Scientist: The target is the flagellar motility protein MotE from Persephonella.

Target sequence: MRFLIGNVSLLLLFSIAKGETNTVSPSKLEIDREIKRLEKLREEIKNLISKNQKLLKKIEEEKKKLAEERKKFEEELKKIEKERYKKLAKVFEKAVDEDPELAAERISKMDPVKAAYIVYNMKESKAGVLMDYVDPKQASKIVKIISQIKKRNKN

Starting minibinder: SGGSSEEDAVARRALLAAIDEAEAAIRKINETVRAGRPIPQADRETFSAAADRIKDEQEKYPAEGDLPVRRRMQKVNKGALGVLFAIDRE

The predicted pose of the binder on its target:
């Protein structure tokens, strides 16, 4: 009854009943037909609103599910990356045992962030030996990056 | 060399002062760890600031050919790494 289309029809009936049109008063049959049309339209709008509410709920559930899947995927990527740096750290521990000067040269030539992750995953004693052979400027940079990584990872 | 000897001497002293501060921060943290106590946040911040200062001063004085300073740098970097491992164990 209070839908825009229904309000226009009711307003027309109200105007005719008050004589505002001066043309023709609709018959009782025409008024009854229009009331039934308004009731049908009201029910259709009600059903559309209900359907839209169900769709919004489904969309929200799908968004939540996608966010959970993204979080799970990000956690798996972090786990794989952590395992990769642990393996690289073991390679560098062995390299330090065999030729610490060459190991230090290799660590100094790679991306400093990657170097920091490798060094921090090494045994402390091996990392210390490695850093004795790294140029002091590069060693200071690696230490600073390790410190920055720890600040970021402390949630 | 030639004409910038005083600037080098000032930069050298600034780097050595930063190393002294870092070594003091490292000693304090190492004493706390040996005592089995948790490392205070203020001491972590002092250590972090000292590490930042060393990096900044070393850009001004790379210590090329200065074996005593380079040896001091090697020692303090090793000590700093040890502190970072100790912090991670908490």
């Amino acid at each position: 009854m209070r839908f825009l289309i229904g309000n226009v029809s009711l307003l027309l009936l109200f105007s005719i009943a008050k004589g505002e049109t001066n043309t023709v008063s609709p018959s009782k049959l025409e008024i009854d037909r229009e009331i039934k049309r308004l009731e049908k339209l009201r029910e259709e709008i009600k059903n559309l609103i209900s359907k839209n509410q169900k769709l919004l709920k489904k969309i929200e559930e799908e968004k939540k599910k996608l966010a959970e899947e993204r979080k799970k995927f990000e956690e798996e990527l972090k786990k794989i990356e952590k395992e990769r740096y642990k393996k690289l750290a073991k390679v560098f521990e062995k390299a330090v045992d065999e030729d610490p000067e060459l190991a230090a040269e290799r660590i100094s030539k790679m991306d400093p962030v990657k170097a920091a992750y490798i060094v921090y995953n090494m045994k402390e004693s091996k990392a210390g030996v490695l850093m004795d052979y790294v140029d002091p400027k590069q060693a200071s940079k690696i230490v600073k990056i390790i410190s920055q990584i720890k600040k970021r990872n402390k949630n | 060399s030639g004409g910038s000897s005083e600037e080098d001497a000032v930069a050298r002293r600034a780097l050595l002062a930063a190393i002294d501060e870092a070594e003091a921060a490292i000693r304090k943290i190492n004493e706390t760890v040996r005592a089995g106590r948790p490392i205070p946040q203020a001491d972590r911040e002092t250590f972090s600031a000292a590490a930042d200062r060393i990096k900044d001063e070393q850009e001004k004085y790379p210590a090329e050919g200065d074996l005593p300073v380079r040896r001091r740098m090697q020692k303090v970097n090793k000590g700093a790494l040890g502190v970072l491992f100790a912090i991670d164990r908490e």

All structures and outcomes here are predictions, with no experimental measurement behind them.

The first trial changes the binder's K to Y at position 78. What happens?

Colleague: It ranks worse, so the starting design remains the incumbent. The lysine lies against the target's G128 and D132 and forms a salt bridge with the aspartate. The variant has no reliably predicted binding pose, but tyrosine lacks the positive charge, which is a plausible reason for the drop.

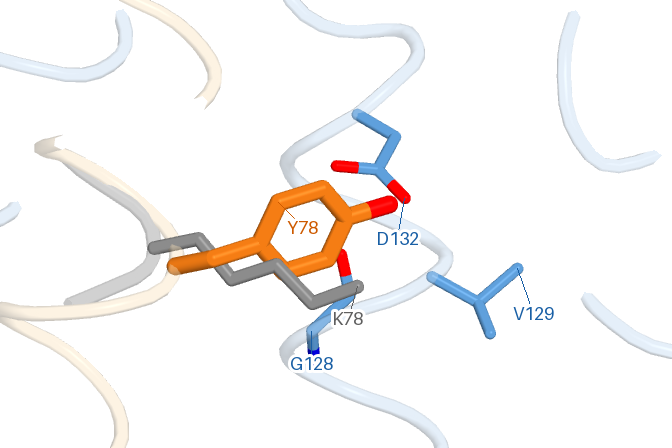
K to Y at position 78, overlaid on the incumbent's pose, with the old side chain gray, the new one orange and target G128, V129 and D132 blue. Only one of the repeated predictions is pictured each time, with dashes for its possible hydrogen bonds; the text counts only contacts that most of the models share.

Scientist: What about L to A at position 84?

Colleague: That is predicted to be harmless, without displacing the incumbent. Leucine rests against target V143, I146 and S147, and its backbone hydrogen bonds to Y120. Alanine only grazes I146 and S147, while binder L81 trades target V119 for M131. The leucine's bulk appears dispensable despite those contacts.

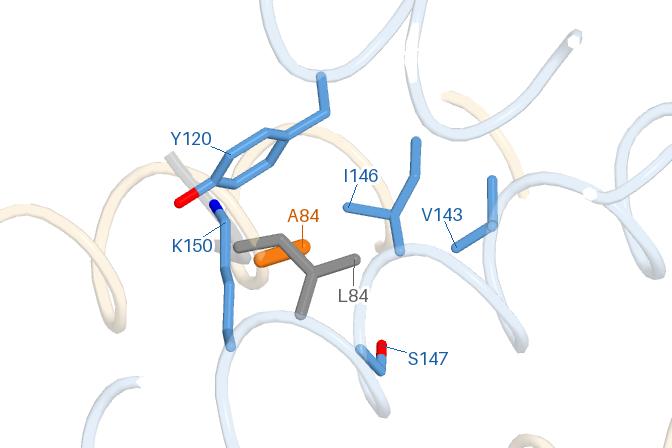
L to A at position 84, beside target Y120, V143, I146, S147 and K150.

Scientist: And F to I at position 85?

Colleague: This is expected to reduce affinity, so phenylalanine stays. Its ring lies against target Y120, E124 and A127, whereas the isoleucine variant cannot be placed with confidence. Both residues are hydrophobic, so perhaps a short, branched side chain cannot cover the surface that a flat ring does.

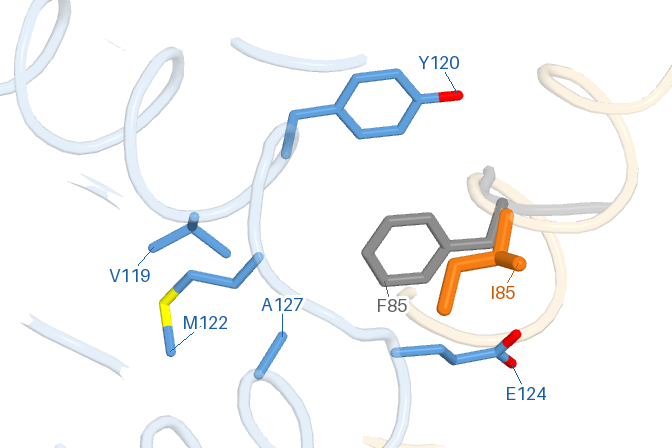
F to I at position 85, overlaid on the incumbent's pose near target Y120, E124 and A127.

Scientist: How does A to V at position 22 fare?

Colleague: It ranks about the same and is not kept. This position is in the binder's first helix, and neither residue makes lasting contact with the target.

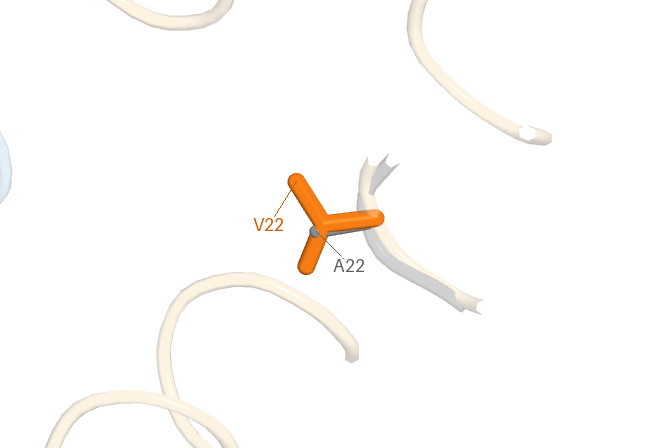
A to V at position 22, with no target residue close enough to show.

Scientist: Suppose we change F to M at position 85.

Colleague: The variant ranks worse, leaving the incumbent in place. Its pose is uncertain, so I cannot say what replaces the ring's contacts with target Y120, E124 and A127. Methionine is longer and more flexible than isoleucine, yet also falls short, suggesting that aromatic shape matters here.

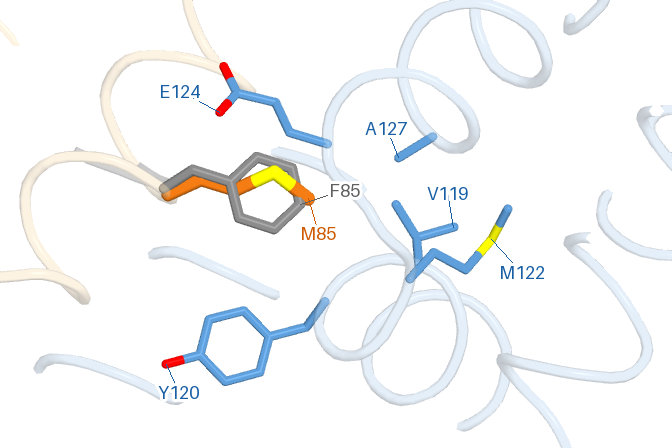
F to M at position 85, near target Y120, E124 and A127.

Scientist: What does K to F at position 55 do?

Colleague: It is expected to enhance affinity, and the variant becomes the incumbent. The lysine, on the binder's second helix, puts a positive charge beside the target's K144. Phenylalanine instead rests against target K141 and K144. It probably relieves repulsion while offering a nonpolar face to the hydrocarbon portions of those lysines. The gain comes even though binder D52 loses its salt bridge to K144.

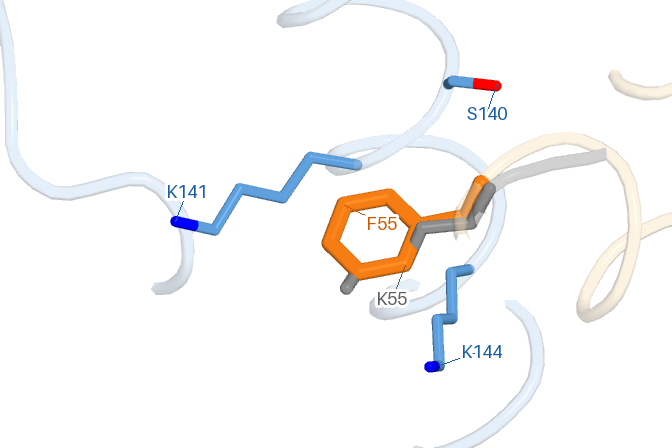
K to F at position 55, beside target S140, K141 and K144.

Scientist: With F55 in the binder, what about L to G at position 81?

Colleague: That ranks far worse and is dropped. Leucine reaches from the third helix to target V119 and A127, and the glycine variant has no dependable pose. Glycine removes the hydrophobic side chain and also tends to destabilize helices, so either effect could contribute.

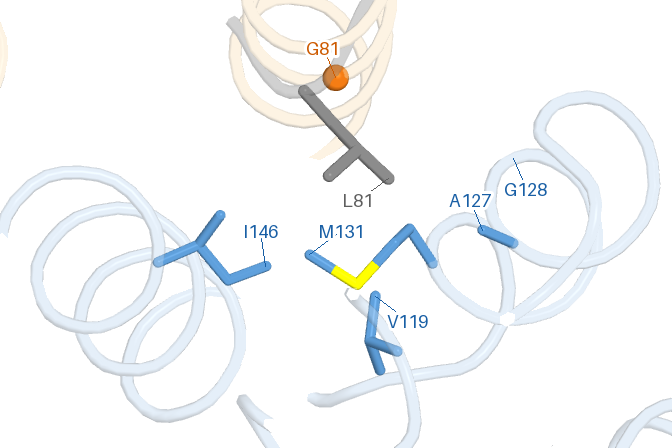
L to G at position 81, overlaid on the incumbent's pose near target V119, A127 and M131.

Scientist: How about Q to V at position 58?

Colleague: The change is predicted to be helpful and joins F55 in the incumbent. Glutamine only brushes target P136 and K137, while valine settles against K137. Binder S48 also gains a hydrogen bond to target S147, and binder D52 comes against target K144. A compact nonpolar group may suit the carbon chain of K137, though those other shifts could matter too.

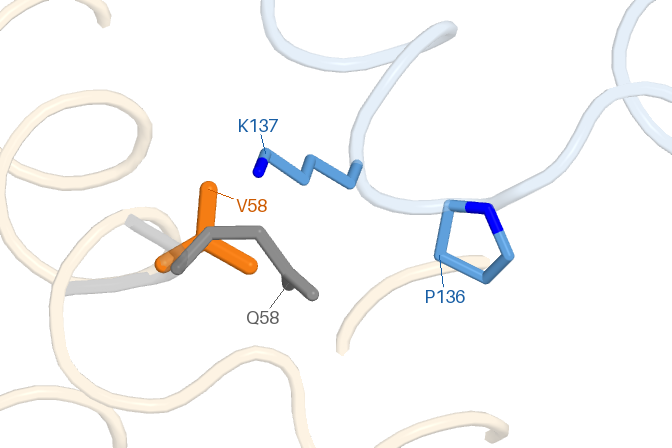
Q to V at position 58, beside target P136 and K137.

Scientist: What comes of F to Y at position 85?

Colleague: Predicted affinity is about unchanged, and the incumbent keeps phenylalanine, which now contacts target M122, E124 and A127. Tyrosine retains the E124 and A127 contacts and hydrogen bonds to the backbone of V119 and M122. That fits a preference for an aromatic ring. The new bonds may only repay the cost of taking the hydroxyl out of water.

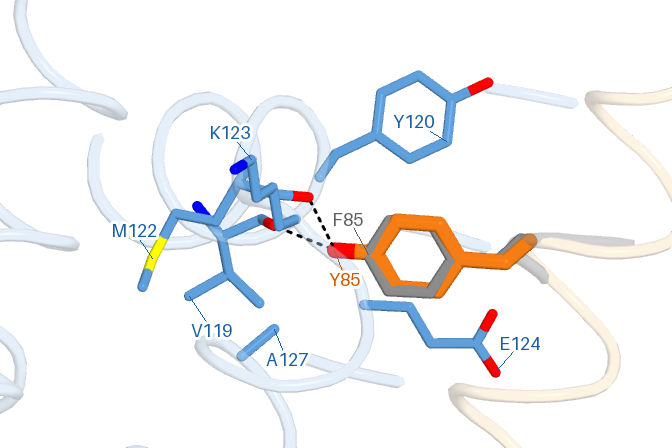
F to Y at position 85, near target V119, M122, E124 and A127.

Scientist: The next trial combines N to H at position 77 with F to L at position 85. How does it rank?

Colleague: Far worse, so neither is kept. Asparagine hydrogen bonds to target S140 and the backbone of P136, and touches A139. Histidine keeps the S140 bond and lies against P136, A139 and V143, but loses the backbone bond. Leucine retains only E124 from the ring's contacts. Elsewhere, binder Q74 gains packing against target D132, while binder D52 loses its contact with target K144, and binder D56 its salt bridge there. The missing ring and backbone bond are both plausible causes, but this trial cannot separate them.

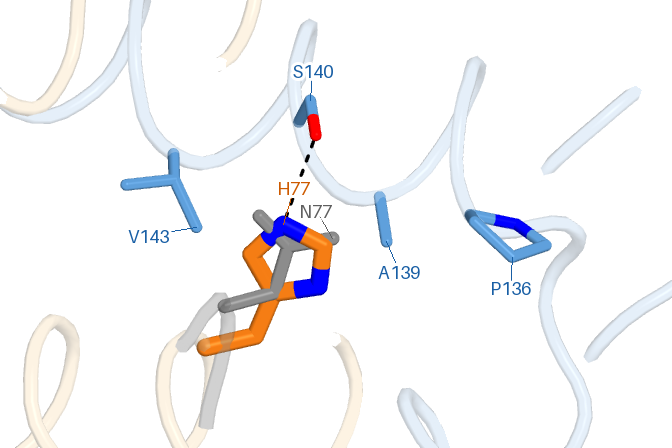
N to H at position 77, beside target P136, A139, S140 and V143.

Scientist: And D to L at position 88?

Colleague: It is predicted to be harmful, so aspartate stays. Aspartate rests against target Y120, hydrogen bonds to it and forms a salt bridge with K150. Leucine still touches Y120 but can make neither polar interaction, which probably explains the decline. Binder F85 gains contact with target K123, but binder S48, K78 and L81 lose their links to target S147, G128 and V119, respectively.

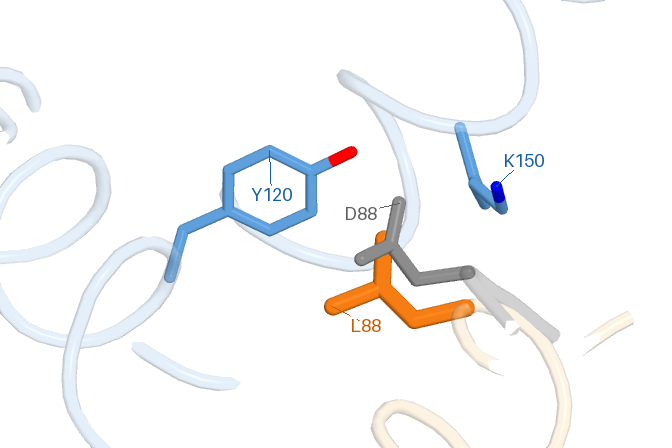
D to L at position 88, beside target Y120 and K150.

Scientist: What happens with K to F at position 78?

Colleague: That is expected to reduce affinity sharply, and the incumbent stands. Phenylalanine keeps the contact with target G128 but loses the salt bridge to D132, and binder L81 loses touch with target V119. Together with the tyrosine result, this suggests that aromatic bulk cannot substitute for the positive charge.

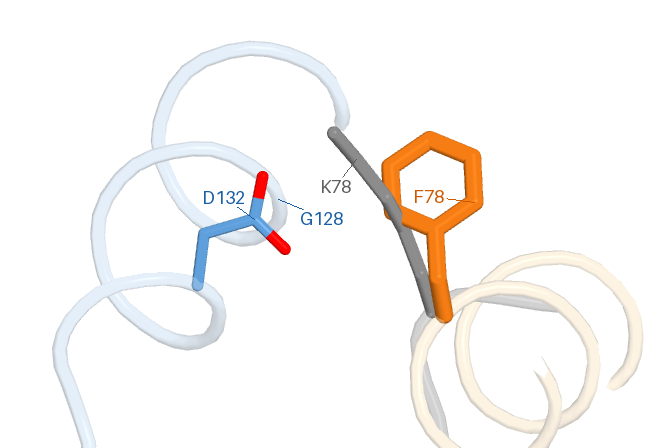
K to F at position 78, beside target G128 and D132.

Scientist: How does R to Q at position 70 compare?

Colleague: It ranks worse and is set aside. Both side chains lie against target P136, but only arginine forms a salt bridge with D135. Glutamine is polar but neutral, so the charge pairing is probably what counts.

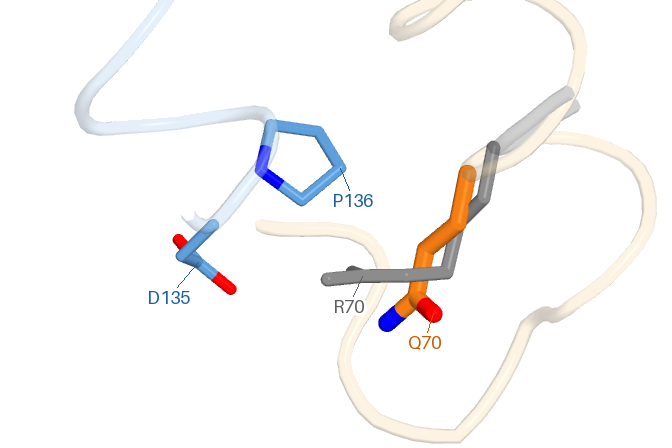
R to Q at position 70, beside target D135 and P136.

Scientist: What about F to H at position 47 together with I to Y at position 54?

Colleague: The pair ranks far better, and both enter the incumbent. On the second helix, F47 only skims target S147, and histidine makes no steady target contact. I54 has a glancing contact with target S140, which tyrosine meets more fully.

Neighboring binder residues also switch target partners. S48 moves its hydrogen bond from S147 to K151, D52 leaves K144 for a salt bridge with K151, and F55 exchanges K141 for V143. The helix may be seated better as a whole, but neither change can be credited alone.

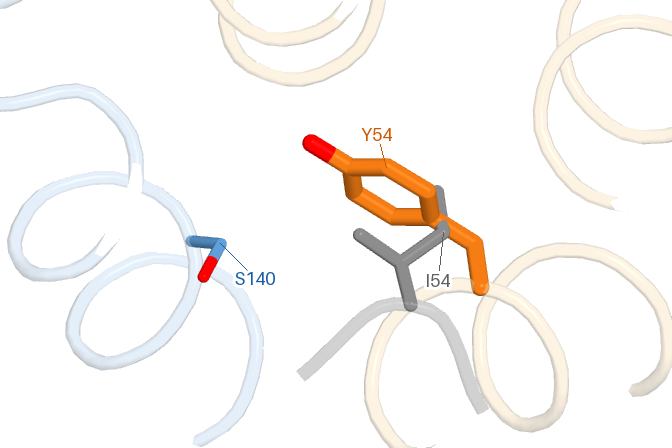
I to Y at position 54, beside target S140.

Scientist: And L to D at position 84?

Colleague: It is predicted to be harmless but no better, so leucine stays. Both residues contact target I146, S147 and K150. Aspartate gives up the backbone hydrogen bond to Y120, making one to K150 and another hydrogen bond to S147, while binder F85 loses contact with target Y120. The new polar interactions may offset the losses. As with alanine, this position seems tolerant.

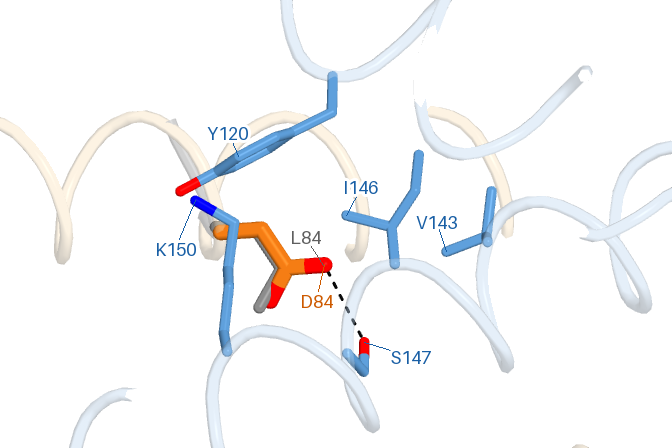
L to D at position 84, near target Y120, I146, S147 and K150.

Scientist: Which design is best overall?

Colleague: The one carrying F to H at position 47, I to Y at position 54, K to F at position 55 and Q to V at position 58. It ranks far better than the start, and its interface is predicted with confidence.

Final sequence: SGGSSEEDAVARRALLAAIDEAEAAIRKINETVRAGRPIPQADRETHSAAADRYFDEVEKYPAEGDLPVRRRMQKVNKGALGVLFAIDRE

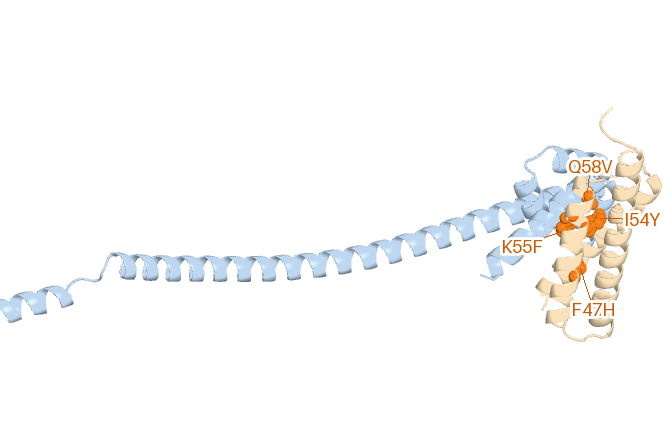
The final complex, with the target pale blue, the binder pale orange and side chains that differ from the start as orange spheres.

Scientist: So what does this target want from a binder?

Colleague: On the binder's third helix, the predictions favor hydrophobic contacts supported by charge pairs. That means leucine at 81 against target V119 and A127, and phenylalanine or tyrosine at 85 against target E124 and A127. Binder R70 and K78 supply positive charges for target D135 and D132, while binder D88 pairs with target K150 and hydrogen bonds to Y120. Keeping binder N77 is prudent, though no trial isolates it.

On the second helix, they favor phenylalanine at 55 and valine at 58, nonpolar groups that lie along target K144 and K137, plus binder H47 and Y54 as a pair. Position 84 tolerates a small or acidic residue. The predictions argue against removing the charges at 70, 78 or 88, placing glycine at 81, giving up the ring at 85, or facing target K144 with a lysine at 55.